# Mutations in a nanobody against an EthD domain-containing protein

The target is an EthD domain-containing protein from Sordariomycetes.

Target sequence: MPATLITAYEPGSNVNLDYYINTHMPRAFAGFQPYCKRWKVVQAAPAPGMEHPFEVMTLAEFDKVEDIWAAYAAEEFKPVAQWIVDDLTNYAQKKPLVWVVDEKGSGPSSS

Starting nanobody, numbered sequentially along the chain: DVQLVESGGGLVQAGGSLRLSCAASGFIANALLVYWGRQAPGKGREWVSFIIVESGSTAYASSVKGRFTISRDNAKNTLYLQMNNLKPEDTALYYCAKLYWKGYFPKDDSWGQGTQVTVSS

Modelled complex:
Amino acid sequence: MPATLITAYEPGSNVNLDYYINTHMPRAFAGFQPYCKRWKVVQAAPAPGMEHPFEVMTLAEFDKVEDIWAAYAAEEFKPVAQWIVDDLTNYAQKKPLVWVVDEKGSGPSSS
Amino acid sequence: DVQLVESGGGLVQAGGSLRLSCAASGFIANALLVYWGRQAPGKGREWVSFIIVESGSTAYASSVKGRFTISRDNAKNTLYLQMNNLKPEDTALYYCAKLYWKGYFPKDDSWGQGTQVTVSS
Repeated sequence: MPATLITAYEPGSNVNLDYYINTHMPRAFAGFQPYCKRWKVVQAAPAPGMEHPFEVMTLAEFDKVEDIWAAYAAEEFKPVAQWIVDDLTNYAQKKPLVWVVDEKGSGPSSS
Repeated sequence: DVQLVESGGGLVQAGGSLRLSCAASGFIANALLVYWGRQAPGKGREWVSFIIVESGSTAYASSVKGRFTISRDNAKNTLYLQMNNLKPEDTALYYCAKLYWKGYFPKDDSWGQGTQVTVSS
């Protein structure tokens, strides 16, 4: 089943989206190869009466949960992992929350 | 911190079998996964097989799938690797390790000395 690695930045993180999307994420994504299939960055959209628990989230897609852990365990990932941690202060004021979701179902497209 | 001791390596002819053991001297309850890796002569390290601690799910590198079986005995705090149908390319130093959260990012820890497996043709 497809899986997603979610990175979420709470309000007050003040994420520099230009840096994050154009500098941080491309290098991080390269380090997750060949396992990570794609990534997207989403930002909270204003809605009347809605509180937004996160200002920015990254959704990184994998074929299965095990591929996320295989990527982290790979020897060639280790220098990139250190850089990912060190680069945080270049684009955000707070550490993110990170977790994994395993897709348990999906609906058909409405096409 | 956890200390890991690998054993069960040796010299075996191609097609043979070996069973590796990894005894942990501490608790592995905080690990995301526990795994076997190997390093062949002149090559980098690679993971071979792991168990996801919470779910018990297992995974295998494509080069060993169908031939190797990872298991654990939580009561003995021991990780096993059953290696069947061994090939000369399986010759390597085999070691066990754990992956755990350090802050918001997973890290490897607790590599042992390893146990040598040599497969003659």

All structures and effects on binding described here come from computational prediction, not from laboratory measurement.

## L99R

L99R, in CDR3, gives a much poorer predicted binder than the starting design. Leu99 only grazes the target's Trp69 and Tyr72, yet with arginine the nanobody cannot be placed reliably. A long, charged side chain probably fits badly beside these aromatic rings.

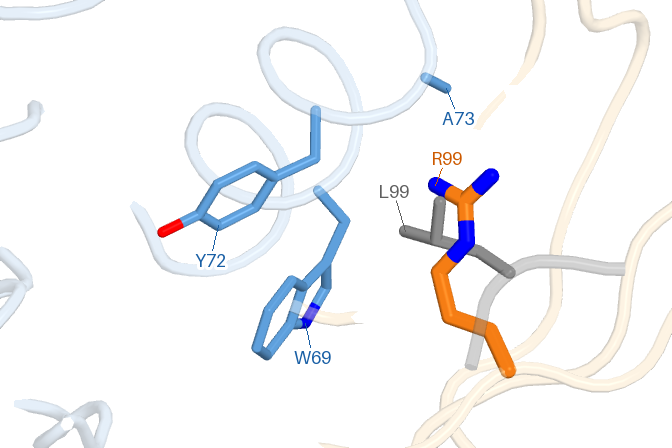
L99R near target Trp69, Tyr72 and Ala73, with the old side chain in gray, the new one in orange and target residues in blue. In every panel, a dashed line is a polar contact in that particular model; the text follows the consensus of the predictions, so the two can differ.

## L32W

The CDR1 variant L32W is a far poorer predicted binder than the start. Leu32 rests against target Trp69, whereas tryptophan leaves the binding mode uncertain. Both side chains are hydrophobic, so bulk is the likelier problem.

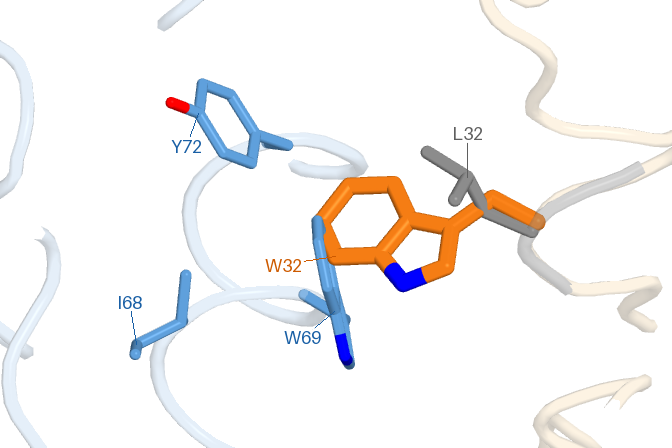
L32W, laid onto the earlier design's pose, with target Ile68, Trp69 and Tyr72.

## Y104R

With Y104R in CDR3, the nanobody is a much poorer predicted binder. Tyr104 lies against target Leu88, Lys95, Pro96 and Val98, and no dependable complex emerges with arginine. This largely nonpolar patch plausibly prefers a ring to a positive charge near Lys95.

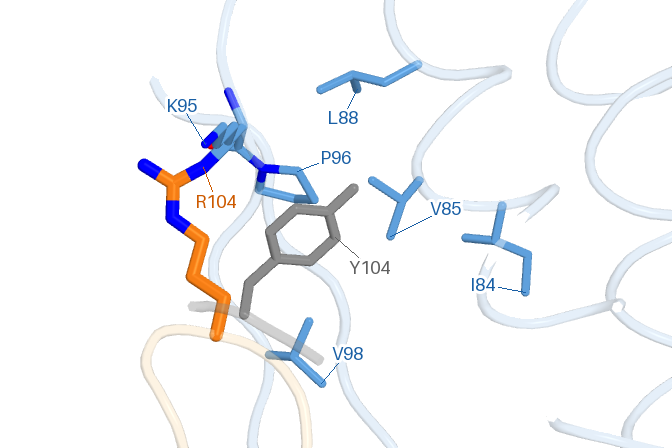
Y104R with target Leu88, Lys95, Pro96 and Val98.

## F105G

F105G yields a poorer predicted binder than the start. Phe105, in CDR3, sits among the target's helical residues Tyr72, Phe77, Ala81, Ile84 and Val85. The variant has no well-defined placement, presumably because glycine leaves this hydrophobic pocket empty and loosens the loop.

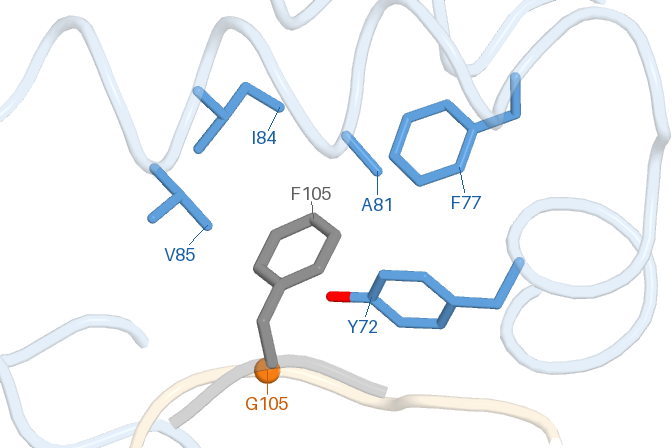
F105G with target Tyr72, Phe77, Ala81, Ile84 and Val85.

## F105W and D108V

Together, F105W and D108V make a far poorer predicted binder. Tryptophan enlarges the residue in the hydrophobic pocket, while valine removes the charge that forms a salt bridge from binder Asp108 to target Lys78. The modelled complex is unreliable, and the two effects cannot be separated.

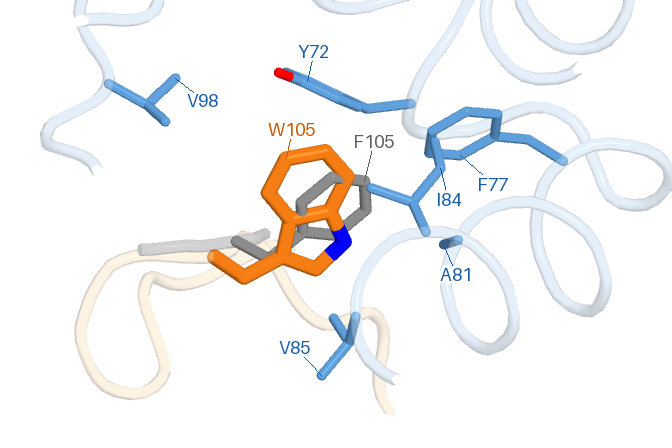
F105W with target Tyr72, Phe77, Ala81, Ile84, Val85 and Val98.

## L33T and F105L

The variant combining L33T and F105L is a poorer predicted binder, so the starting design remains in place. Binder Leu33 originally touches target Trp69, and Phe105 occupies the pocket. Both replacements offer less nonpolar surface, but the new geometry is uncertain and either could be responsible.

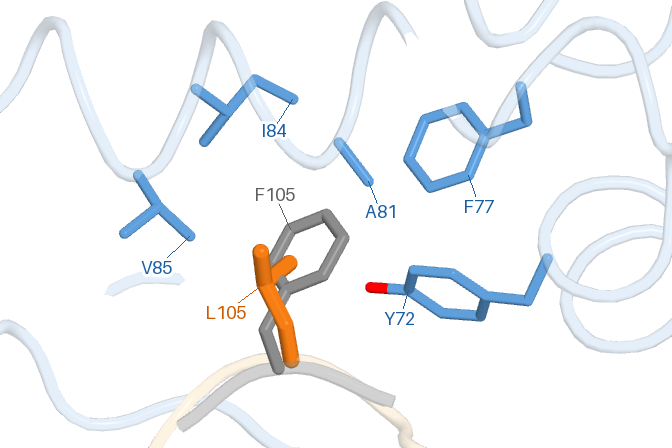
F105L with target Tyr72, Phe77, Ala81, Ile84 and Val85.

## L32I

L32I gives a better predicted binder and becomes the best design so far. Isoleucine meets target Trp69 just as leucine does, so the contacts do not explain the gain. A side chain of the same size that branches nearer the backbone may simply fit more closely. Ile32 is carried forward.

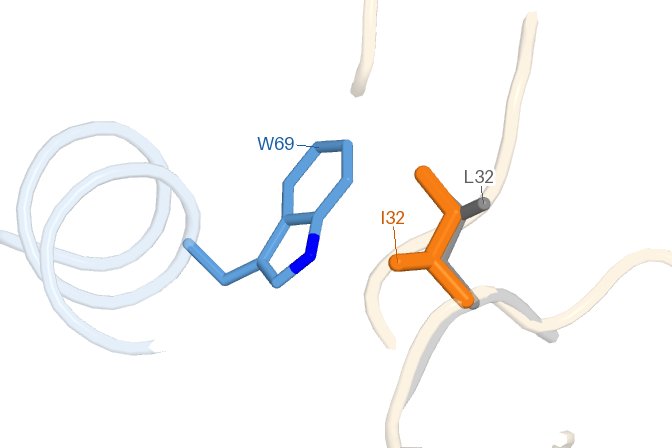
L32I beside target Trp69.

## D108W

Adding D108W produces a much poorer predicted binder than the best design so far. Tryptophan cannot replace the salt bridge between Asp108, in CDR3, and target Lys78, and the nanobody finds no convincing position. Lost charge pairing and added bulk may both contribute.

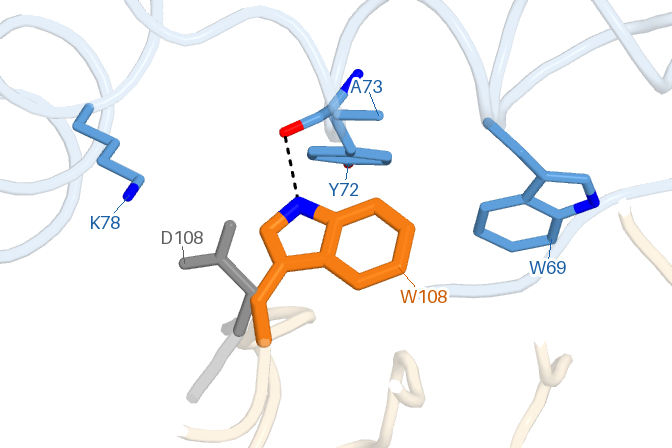
D108W with target Trp69, Tyr72, Ala73 and Lys78.

## I32Y and D108W

Pairing I32Y with D108W results in a far poorer predicted binder. The mutations replace the compact side chain on target Trp69 and the charged partner of target Lys78, leaving no trustworthy arrangement. Because D108W alone is already so damaging, this says little about tyrosine at position 32.

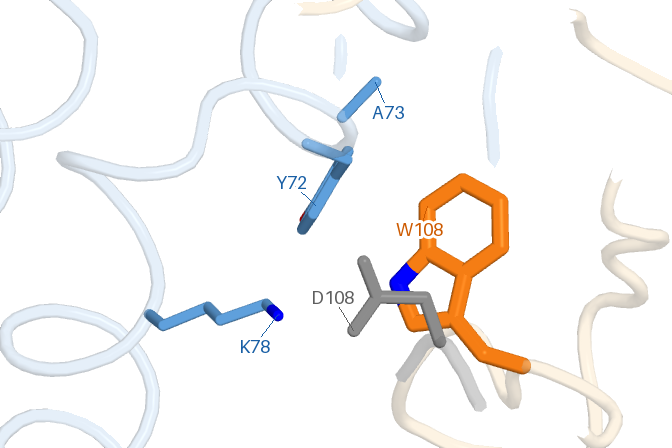
D108W in the double variant, with target Tyr72, Ala73 and Lys78.

## P106M

The P106M variant is a much poorer predicted binder. Pro106, in CDR3, leans on target Tyr72, while methionine leaves the complex ill-defined. Proline restricts the backbone, so it may hold a loop shape that a flexible hydrophobic residue cannot maintain.

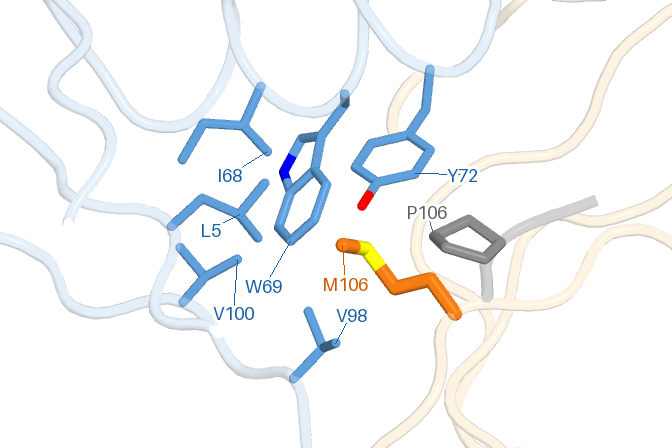
P106M with target Leu5, Ile68, Trp69, Tyr72, Val98 and Val100.

## I52F and A59R

The CDR2 mutations I52F and A59R give a far poorer predicted binder. Beforehand, Ile52 contacts target Trp69 and Ala59 contacts target Glu66. Arginine could in principle pair with that glutamate, but no credible complex is obtained. Both replacements are larger and might crowd the helix, although neither is tested alone.

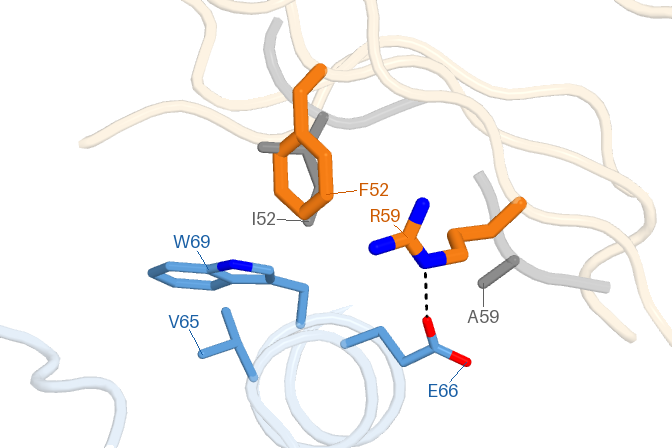
I52F and A59R with target Val65, Glu66 and Trp69.

## D108F

D108F makes the nanobody a much poorer predicted binder. Phenylalanine has no charge to offer target Lys78, and its variant cannot be positioned with confidence. The agreement with D108W suggests that this site suits a small acidic residue better than an aromatic one.

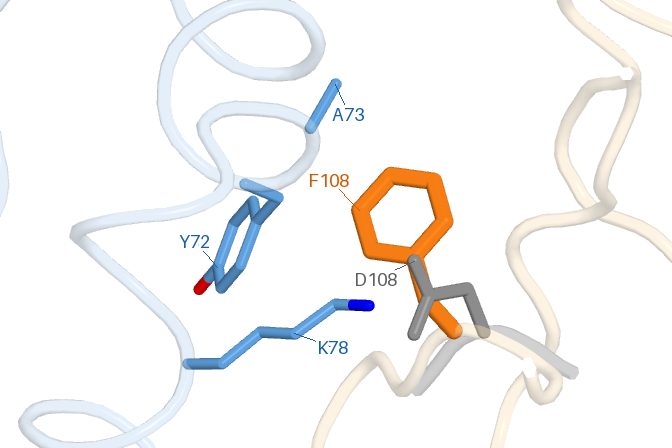
D108F with target Tyr72, Ala73 and Lys78.

## F50I

With F50I in CDR2, the design is a poorer predicted binder. Phe50 spans target Glu66 and Ala70, whereas isoleucine reaches only Ala70. Elsewhere, binder Tyr35 gains contact with target Ala73, and binder Leu99 with target Trp69. These additions apparently do not make up for the ring's broader coverage of the helix.

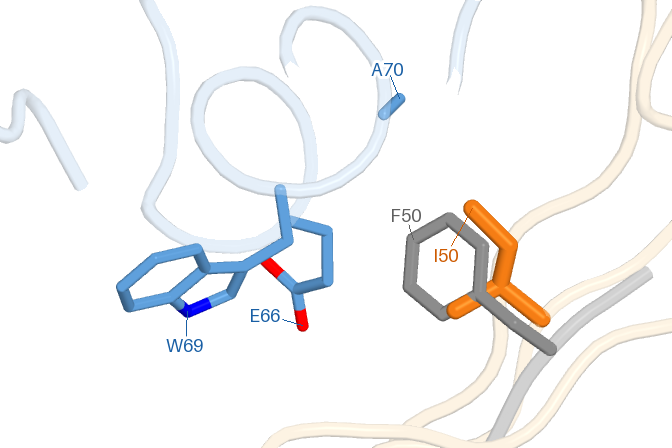
F50I with target Glu66, Trp69 and Ala70.

## Y104R on the Ile32 design

Y104R, now alongside Ile32, gives a far poorer predicted binder than the best design so far. Here Tyr104 contacts target Lys95, Pro96 and Val98, and arginine again leaves the placement in doubt. The repeated result supports a preference for an uncharged aromatic side chain.

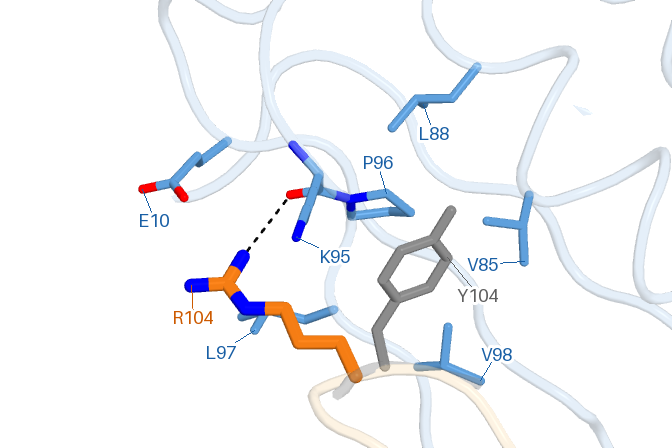
Y104R with target Val85, Leu88, Lys95, Pro96 and Val98.

## T58H

The T58H variant is about as good a predicted binder as the best design so far, and is not retained. Threonine and histidine at this CDR2 position both merely brush target Glu66, which probably explains why the exchange matters so little.

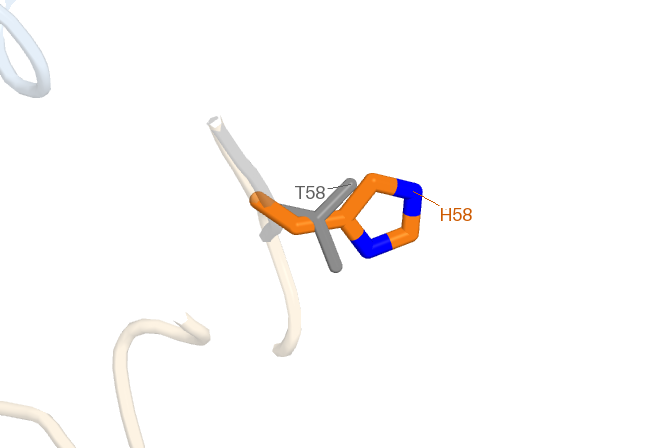
T58H, with no target residue close enough to be drawn.

## V53L and Y104W

V53L and Y104W together give a better predicted binder, and both are carried forward. Position 53, in CDR2, has no consistent target contact as either valine or leucine. Trp104 keeps tyrosine's contacts with target Lys95 and Pro96 and adds Val85 and Leu88, while Val98 drops out in this model. The larger ring plausibly covers more of the nonpolar patch, but neither mutation is isolated, and an indirect contribution from Leu53 remains possible.

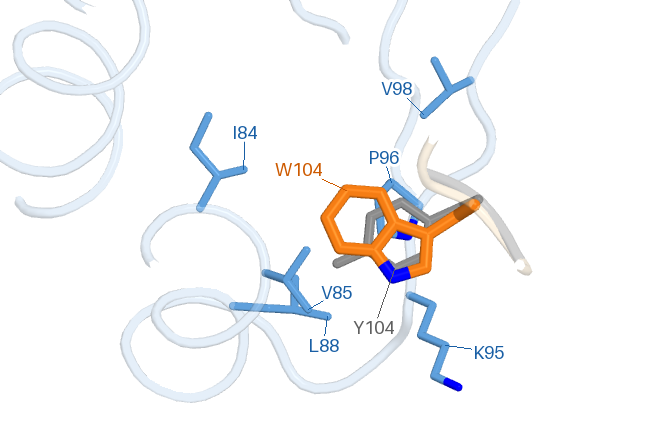
Y104W with target Ile84, Val85, Leu88, Lys95, Pro96 and Val98.

## F105M

F105M produces a better predicted binder and becomes the best design so far. Methionine retains phenylalanine's contacts with target Tyr72, Phe77, Ala81, Ile84 and Val85. Binder Trp104 now also reaches target Ile84, while binder Leu99 loses contact with target Tyr72. A flexible, unbranched side chain may fill the pocket, as glycine cannot, while letting the neighboring tryptophan settle.

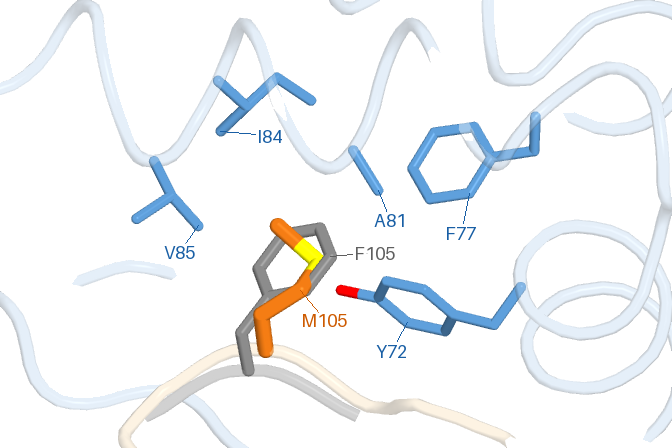
F105M with target Tyr72, Phe77, Ala81, Ile84 and Val85.

## P106I

The P106I variant is a much poorer predicted binder and is set aside. Isoleucine still touches target Tyr72, but binder Met105 loses its own contact with that ring. Together with P106M, this suggests that proline helps by shaping CDR3, a role that hydrophobicity alone does not fill.

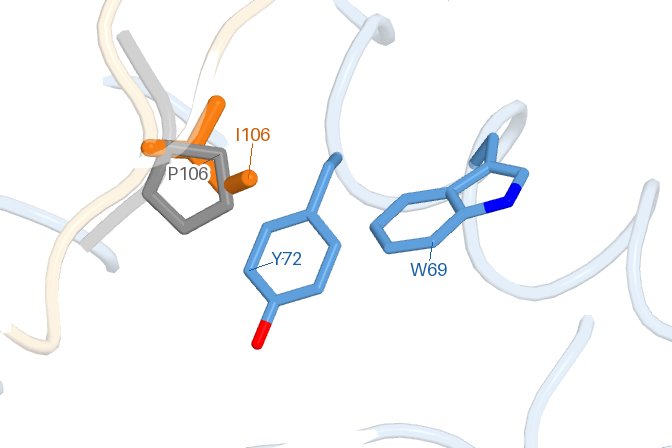
P106I with target Trp69 and Tyr72.

## L32I, V53L, Y104W and F105M combined

The best design overall carries L32I, V53L, Y104W and F105M. It is a far better predicted binder than the start, and its interface is modelled with confidence.

Final sequence: DVQLVESGGGLVQAGGSLRLSCAASGFIANAILVYWGRQAPGKGREWVSFIILESGSTAYASSVKGRFTISRDNAKNTLYLQMNNLKPEDTALYYCAKLYWKGWMPKDDSWGQGTQVTVSS

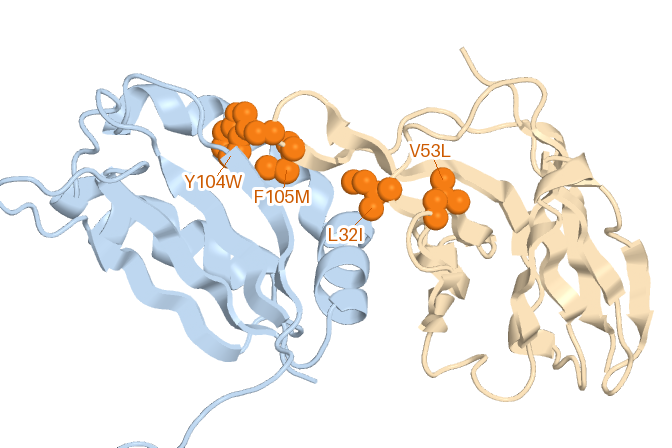
The final complex, with the target in pale blue, the binder in pale orange and side chains that differ from the start as orange spheres.

The predictions favor a mostly hydrophobic CDR3 surface. Binder position 104 suits a large aromatic residue, with tryptophan covering target Ile84, Val85, Leu88, Lys95, Pro96 and Val98 in the final model. Position 105 needs a pocket-filling nonpolar side chain, and methionine outperforms phenylalanine beside Trp104. Proline is preferred at 106, against target Tyr72, and aspartate at 108, paired with target Lys78.

Around target Trp69, the favored design uses aliphatic Ile32, Leu33 and Ile52 together with aromatic Phe50 and Trp101. Binder Ser57 hydrogen-bonds to target Glu66, framework Trp47 covers target Ala70 and Ala73, and framework Arg45 contacts target Glu75, although no variant tests these positions or Trp101.

The predictions argue against arginine at binder positions 99 and 104, tryptophan at 32, isoleucine in place of the ring at 50, glycine at 105, loss of Pro106, and aromatic replacements for Asp108.